An antibody Fv against a pentapeptide repeat protein

The target is a pentapeptide repeat-containing protein, or possibly one domain of it, from Alphaproteobacteria bacterium MarineAlpha9_Bin6.

Target sequence: MGCQLDGADFRNSNLSKANFSFASLRGSDLAFASMRQTNLGVANLRGANLYYADLRRANLHKANLSGANLYGANLSSANLKDATLEGALFCKAKMPWGEDHSDCAE

Starting Fv, heavy chain (HC) and light chain (LC): VH: QVQLQESGPGLVKPSETLSLTCTVSGGSMRGYDWSWVRQPPGKGLEWIGYIDYKGITLYNPSLKSRLTISVDMSKSQFSLTLSSATAADTAVYYCARRPTDTSIYGFDYWGQGTLVTVSS VL: DIVMTQSPLSLPVTPGEPASISCRSSQSYELGGGAYGLAWYLQKPGQSPQLLIYLVSNRYSGVPDRFSGSGSGTDFTLKISRVEAEDVGVYYCMQETTDSDTFGQGTRLEIK

The predicted pose of the binder on its target:
């Protein structure tokens, strides 16, 4: 809770059920991380790399995902209420409301 | 044509462990949450928990301290144990699946259910 | 934590008439974009439950179009435009959240 983790390398990590509420994770690399049920409420994920991350049922309430790479990420059942998503890349992402094909080349 | 079949003892003594297995046939276990739901006789449905193929679980908080769900990918099975059984655990137990790779937010396939009675 | 409350608990209906079942949650669990993990199930006598509706209003494959779902916030409704004899059974709503799947207590639909 409230940790400073900017730029951290969490690629392929198992972070499921971890509590990162209020954490700073700007520019962190979370590609292919297992993040099911992870608490990221009010976390700062600006510019984070979430390429193919598994975020099913994650809490992202009020999280800042501006500019994040969510290509192929699975956000099924995730809580994105009041999250900031401006400039995030969603190609092939599974959003809580359905698959998003925006920002896909081709 | 996915099929789910519950199996295990129908009678469990108080204080002993309730154990059930669900065998999945006709499809892959990947891309789903594999779930247990129970229904006491004459009562409503109660979700127990689930497991995915990687072994990641979510448990109903009211049962969490007694509950273990496990998966065996080589046998296409997932299992439930509930320790320290009481009469309140008497129910029909269902296994069910929930897709995680689609927009379907629900249990789309269910087993037929098996009654487990906790009685001396 | 979440409580799902259905009303009515018993619903006698004349065949051919509409039916409406309410489901209310103790708090709102919006997923964002106005979406809710809210599903409806029917359990016919002697059978396992079957999925009717997911994400509030989406009919599952093979479900007749006389079934429809609606709602937002804490208030959700299942409607059957014209009840048929095969619709008898117990209807459950279920809310999926980040921490749980929670069923309502059920509504028994029966032919009067």
């Amino acid at each position: 809770m409230g940790c400073q983790l900017d730029g951290a390398d969490f690629r392929n990590s198992n972070l499921s059920k971890a509590n990162f509420s209020f954490a700073s994770l700007r520019g962190s690399d979370l590609a292919f991380a297992s993040m099911r049920q992870t608490n990221l409420g009010v976390a700062n994920l600006r510019g984070a790399n979430l390429y193919y991350a598994d975020l099913r049922r994650a809490n992202l309430h009020k999280a800042n995902l501006s500019g994040a790479n969510l290509y192929g990420a699975n956000l099924s059942s995730a809580n994105l209420k009041d999250a900031t998503l401006e400039g995030a890349l969603f190609c092939k992402a599974k959003m809580p409301w359905g698959e998003d094909h925006s920002d896909c080349a081709e | 044509q996915v099929q789910l079949q519950e199996s295990g003892p129908g009678l469990v003594k108080p204080s002993e462990t309730l154990s059930l297995t669900c065998t999945v046939s006709g499809g892959s276990m990947r891309g789903y949450d594999w779930s247990w739901v129970r229904q006491p006789p004459g009562k409503g449905l109660e979700w127990i928990g689930y497991i995915d193929y990687k072994g990641i679980t979510l448990y109903n908080p009211s049962l969490k301290s007694r509950l273990t769900i496990s998966v065996d990918m080589s046998k296409s099975q997932f299992s439930l144990t509930l320790s320290s059984a009481t009469a309140a655990d008497t129910a029909v137990y269902y296994c069910a699946r929930r897709p995680t790779d689609t927009s379907i937010y629900g249990f789309d396939y269910w087993g037929q259910g098996t009654l487990v009675t906790v009685s001396s | 934590d979440i409580v799902m409350t259905q009303s009515p608990l018993s619903l006698p209906v004349t065949p051919g008439e509409p039916a409406s079942i309410s489901c209310r949650s103790s708090q709102s669990y919006e997923l964002g974009g106005g979406a809710y993990g809210l599903a409806w199930y029917l359990q016919k006598p002697g059978q396992s439950p079957q999925l009717l509706i997911y994400l509030v209003s989406n009919r599952y494959s093979g479900v007749p179009d006389r079934f429809s779902g609606s709602g937002s916030g804490t208030d959700f409704t299942l409607k059957i435009s014209r009840v048929e004899a095969e619709d008898v059974g117990v209807y459950y709503c279920m809310q999926e959240t980040t921490d749980s799947d929670t069923f309502g207590q059920g509504t028994r639909l029966e032919i009067k």

The site lies in loops and includes basic residues (K17, R36, R56, R57, K81, K94), small polar ones (S34, S76, S77) and nonpolar ones (L80, P96, W97). Numbering runs sequentially along each chain, and binder residues carry the HC or LC label. Every structure and every effect on binding described here comes from computation, not experiment. Each design modifies the baseline, the best design up to that point, beginning with an Fv that has no reliably predicted binding mode.

Design 1. LC A35→M lengthens a CDR-L1 side chain that has no assignable contacts. The design underperforms in silico. Its placement remains uncertain too, so no structural explanation is available.

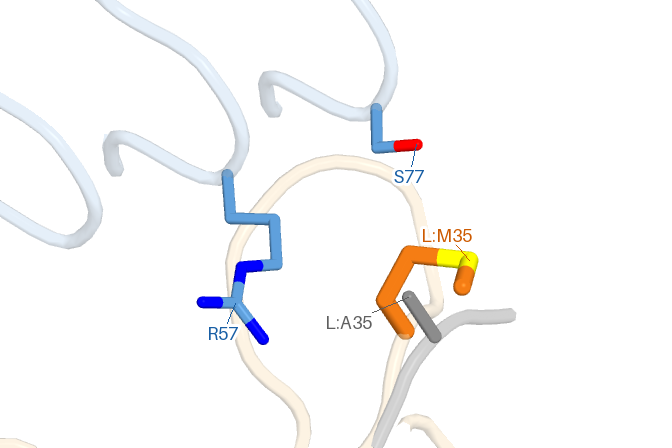
LC A35→M near target R57 and S77, with the old binder overlaid on the new pose (old side chain gray, new orange, target blue). The close-ups each come from a single predicted structure, whose polar contacts are dashed; a bond that most other predictions lack is treated as absent in the text.

Design 2. LC G33→R adds a long, charged side chain to the same loop, again with no known contacts to lose. Predicted affinity rises sharply, and this becomes the baseline. The Fv now docks convincingly, with LC R33 against target W97. Arginine can lay its aliphatic stem and guanidinium over an indole ring, which may anchor the loop.

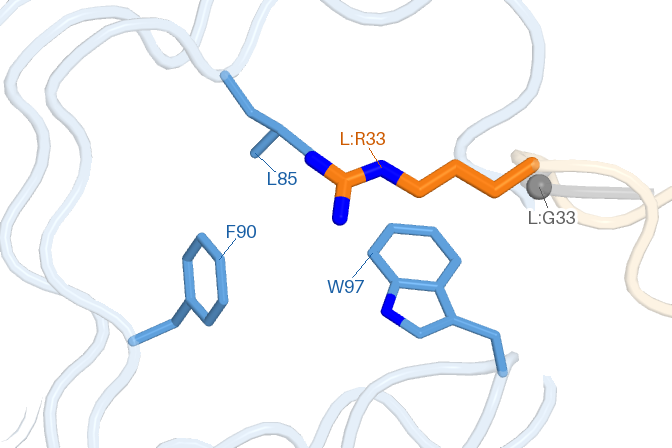
LC G33→R with target L85, F90 and W97.

Design 3. The mutations are HC D33→W + HC T57→W + LC R33→F + LC D101→Q. HC D33 forms salt bridges with target R36 and R56, HC T57 a backbone hydrogen bond with K17, and LC D101 a salt bridge with R57, while LC R33 rests on W97. The combination is computed to be strongly unfavorable. No dependable pose survives. Removing two acids from an arginine-rich surface is a plausible cause, though no mutation is isolated.

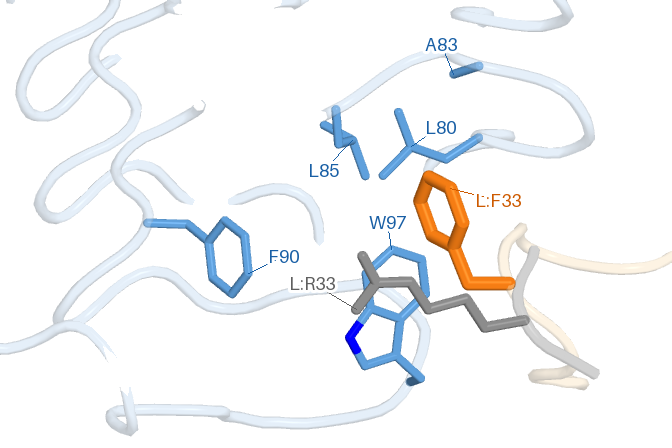
LC R33→F, overlaid on the earlier pose, with target L80, L85, F90 and W97.

Design 4. LC S100→D alters a CDR-L3 residue that makes a backbone hydrogen bond with target R57. Predicted affinity is essentially unchanged, and the baseline stays. The bond persists, and LC E30 gains contact with K81. The new carboxylate forms no salt bridge, suggesting that proximity to an arginine is not enough.

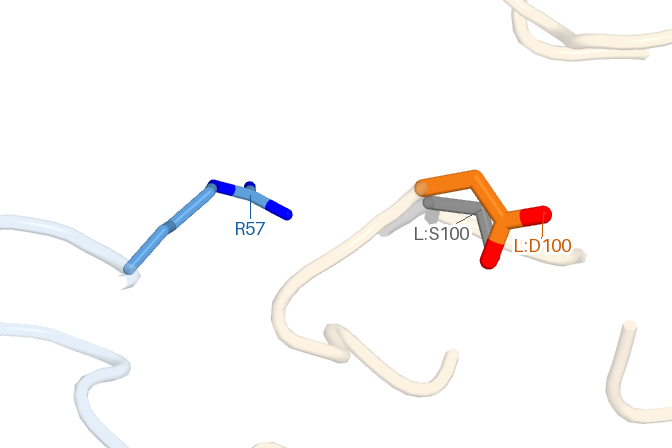
LC S100→D with target R57.

Design 5. In HC Y50→F + LC G32→F, the tyrosine being replaced packs against and hydrogen-bonds to target R36 and R57, whereas the glycine only grazes L80, K81 and W97. The design underperforms badly in silico. The binding mode becomes uncertain, perhaps because the hydroxyl is lost, perhaps because a ring crowds the glycine's position.

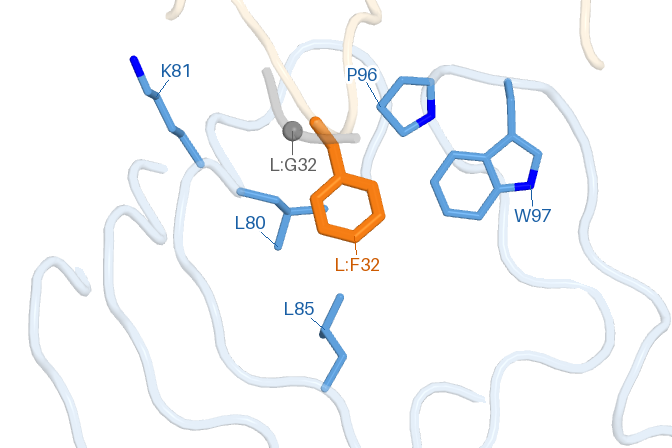
LC G32→F with target L80, K81, P96 and W97.

Design 6. This design combines HC T57→Q + HC Y105→L + LC R33→F + LC D101→R. HC Y105 lies against target S76 and P96 and hydrogen-bonds to the M95 backbone; the other three contact K17, W97 and R57, respectively. Predicted affinity falls steeply. The Fv can no longer be placed reliably. An arginine facing R57 would turn attraction into repulsion, but the other mutations may share responsibility.

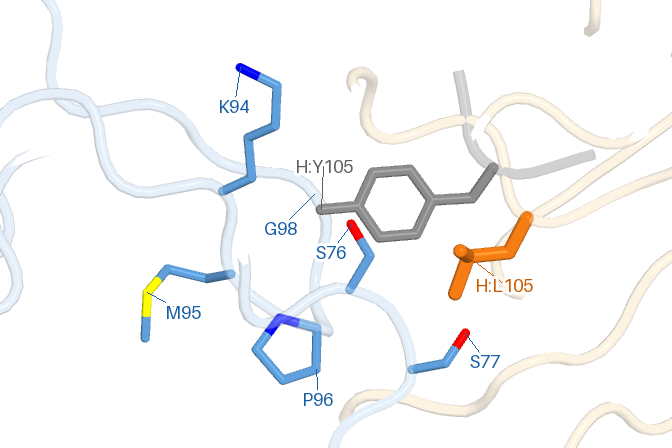
HC Y105→L with target S76, M95 and P96.

Design 7. HC I56→D + HC Y105→G replaces an isoleucine packed against target S16 and R36 and removes the tyrosine beside S76, M95 and P96. The pair is computed to be about neutral and is not kept. HC D56 only brushes S34 and R36, and HC G105 makes no lasting contact. HC Y50 loses its packing on R57, while LC E30 reaches K81. Both original side chains appear dispensable, unless opposing effects cancel.

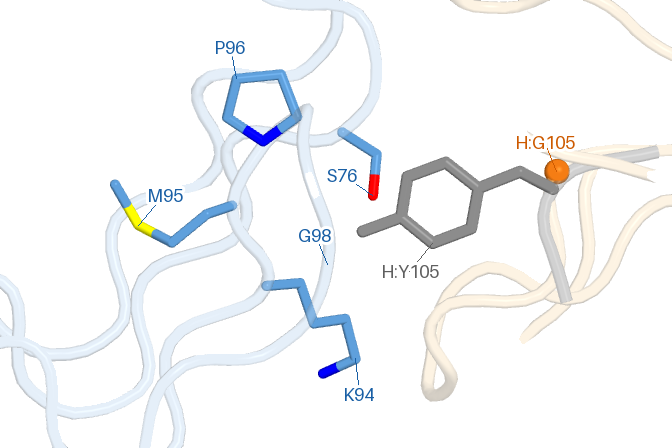
HC Y105→G with target S76, K94, M95 and P96.

Design 8. HC D52→W + LC A35→W puts tryptophans in place of an aspartate paired with target R36 and R56 and an alanine touching W97. The result is computed to be very unfavorable. With no trustworthy pose to inspect, lost charge pairing and excess bulk both remain possible causes.

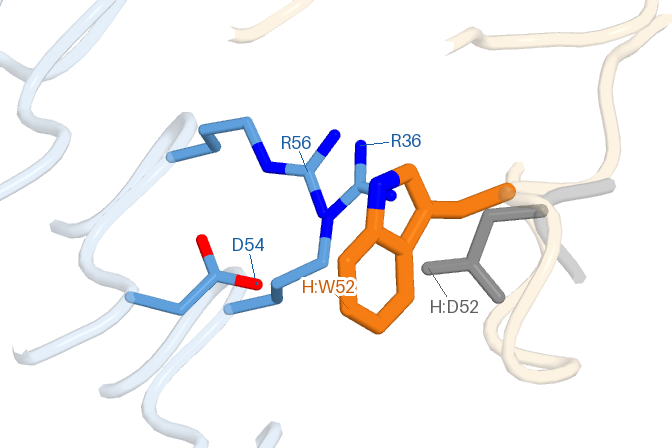
HC D52→W, overlaid on the earlier pose, with target R36, D54 and R56.

Design 9. HC D52→Y + LC E96→R replaces the same aspartate, along with a glutamate hydrogen-bonded to target S77. Predicted affinity falls far below the baseline. Docking is again unresolved. Losing two acids and adding a base probably suits this positive surface poorly.

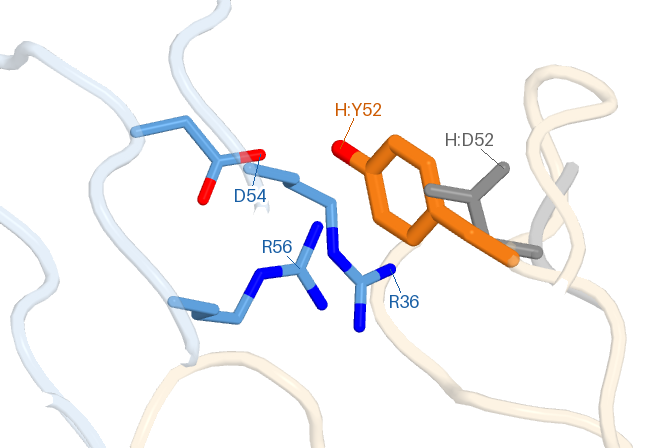
HC D52→Y, overlaid on the earlier pose, with target R36, D54 and R56.

Design 10. The mutations are HC I56→D + HC R98→E + LC E96→Q + LC T98→I. Beforehand, HC I56 packs against target S16 and R36, HC R98 and LC E96 hydrogen-bond to S77, and LC T98 touches R57. The design outperforms the baseline in silico, and all four are carried forward. HC E98 forms a salt bridge with R56, and HC D56 hydrogen-bonds to S34. LC Q96 hydrogen-bonds to R56 and S77, while LC I98 covers R57, A78 and N79. Nearby, HC K54 pairs with target D54 but also approaches the like-charged R36, and HC D52 loses its bridge to R56. Better charge matching and broader packing are likely contributors, though their shares cannot be separated.

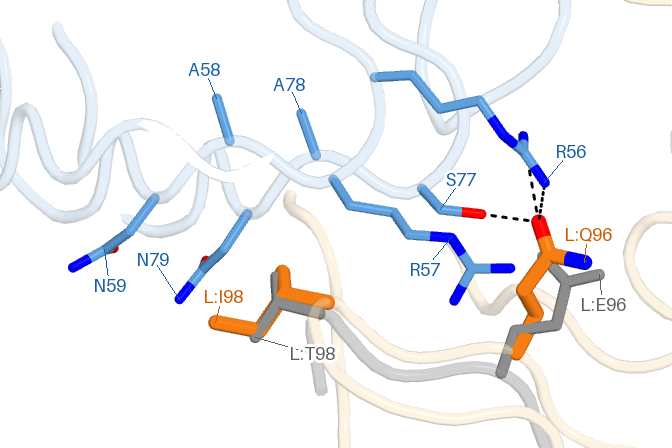
LC T98→I + LC E96→Q with target R56, R57, S77, A78 and N79.

Design 11. LC A35→S adds a hydroxyl to the alanine touching target W97. Predicted affinity barely moves, so alanine stays. Serine keeps the contact, although LC Q96 loses packing against R57 and S77. Either small side chain seems to fit.

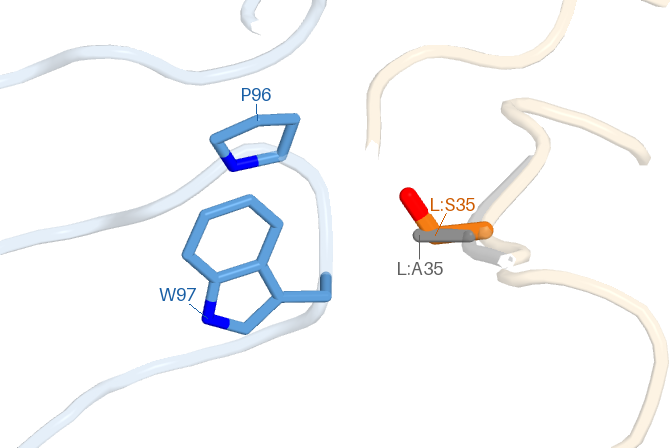
LC A35→S with target P96 and W97.

Design 12. Next comes HC D56→I + HC E98→D + HC Y105→I + LC L31→N. The two acids engage target S34 and R56, respectively, and HC Y105 lies against S76, K94, M95 and G98. LC L31 touches S77 and P96 and pairs backbone to backbone with L80. The design matches the baseline in silico and is set aside. The shorter HC D98 loses its salt bridge, and HC I105 makes little contact. However, HC I56 again packs against S16 and R36, HC Y50 gains contacts with R36 and Q37, and LC N31 preserves the backbone bond. Gains may offset losses.

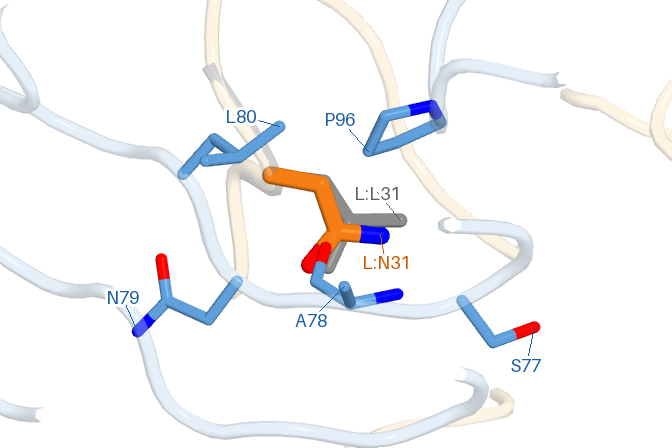
LC L31→N with target S77, A78, L80 and P96.

Design 13. The mutations are HC S103→Y + LC G32→Q + LC A35→T + LC D101→S. HC S103 has no persistent contact, LC G32 skims target L80, K81 and W97, LC A35 touches W97, and LC D101 pairs with R57. Together they are computed to be highly unfavorable. No credible pose remains. As in designs 3 and 6, the acid facing R57 is gone, but enlarging three small residues could also disrupt the fit.

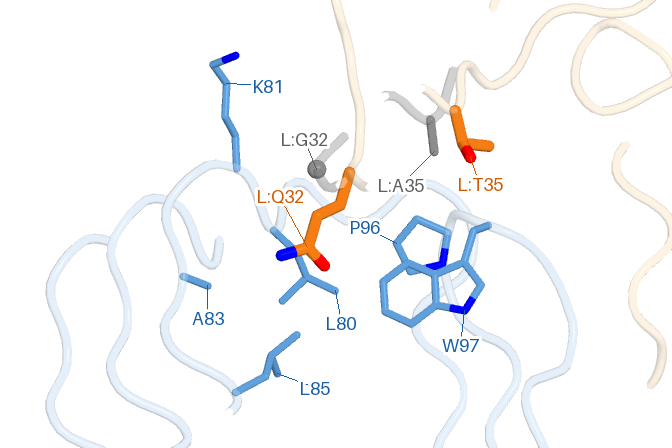
LC G32→Q + LC A35→T with target L80, K81, P96 and W97.

Design 14. LC R33→G restores the original glycine in place of the arginine resting on target W97. Predicted affinity falls, and the arginine is retained. Glycine makes no steady contact, and LC Q96 loses its hydrogen bond to R56. With design 2, this single reversal supports a contribution from the arginine's packing.

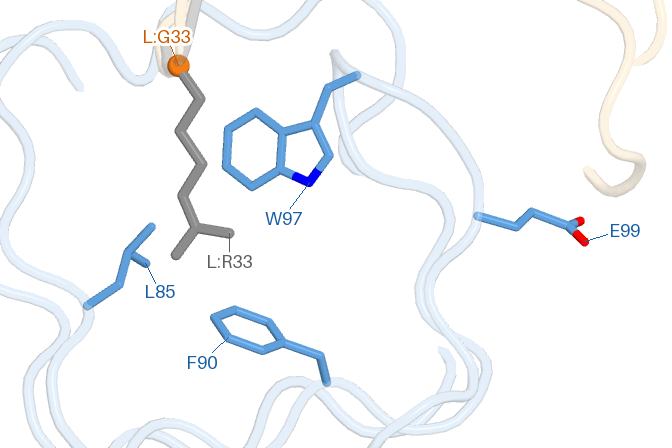
LC R33→G with target L85, F90, W97 and E99.

Design 15. HC T102→V + HC I104→G changes two CDR-H3 residues, each making a backbone hydrogen bond with target K94. The design outperforms in silico and becomes the baseline. The backbone bonds now join HC V102 to R56, HC G104 to S77, and HC T100 to R56 and S76, while HC Y105 loses packing against S76 and K94. Glycine's flexibility may let the loop settle differently, but neither mutation is tested alone.

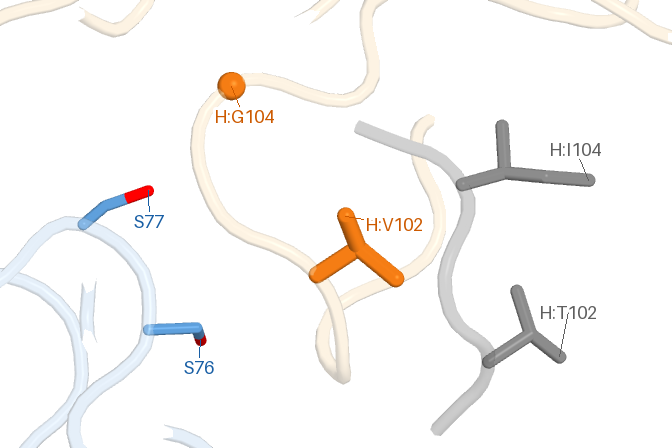
HC T102→V + HC I104→G with target S76 and S77, the old binder overlaid on the new pose.

The best design overall is design 15, with a confidently modeled interface and far higher predicted affinity than the start. It carries HC I56→D + HC R98→E + HC T102→V + HC I104→G + LC G33→R + LC E96→Q + LC T98→I.

Final sequence: VH: QVQLQESGPGLVKPSETLSLTCTVSGGSMRGYDWSWVRQPPGKGLEWIGYIDYKGDTLYNPSLKSRLTISVDMSKSQFSLTLSSATAADTAVYYCAREPTDVSGYGFDYWGQGTLVTVSS VL: DIVMTQSPLSLPVTPGEPASISCRSSQSYELGRGAYGLAWYLQKPGQSPQLLIYLVSNRYSGVPDRFSGSGSGTDFTLKISRVEAEDVGVYYCMQQTIDSDTFGQGTRLEIK

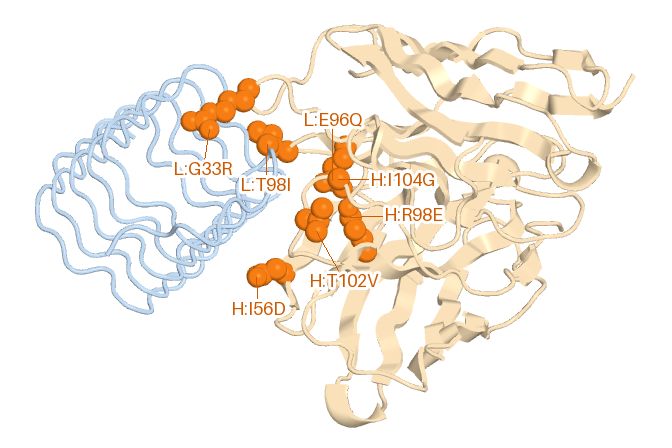
The final complex, with the target pale blue, the binder pale orange and the mutated side chains as orange spheres.

The predictions favor acids facing the target's arginines: HC D33 for R36 and R56, HC D52 for R36, HC E98 for R56 and R57, and LC D101 for R57. HC Y50, LC Q96 and LC I98 surround R57 with polar and nonpolar contacts, and the CDR-H3 backbone bonds to R56, N74, S76 and S77. At the nonpolar patch, the models favor arginine at LC 33 and a small residue at LC 35 against W97, with the LC 31 backbone bonded to L80 and K81. HC 56 and HC 105 appear more tolerant.

The predictions argue against replacing the acids at HC 33, HC 52 and LC 101, adding positive charge opposite the arginines, or enlarging LC G32 and LC A35 substantially. These cautions rest mostly on combined mutations, so the evidence for LC R33 is the most direct.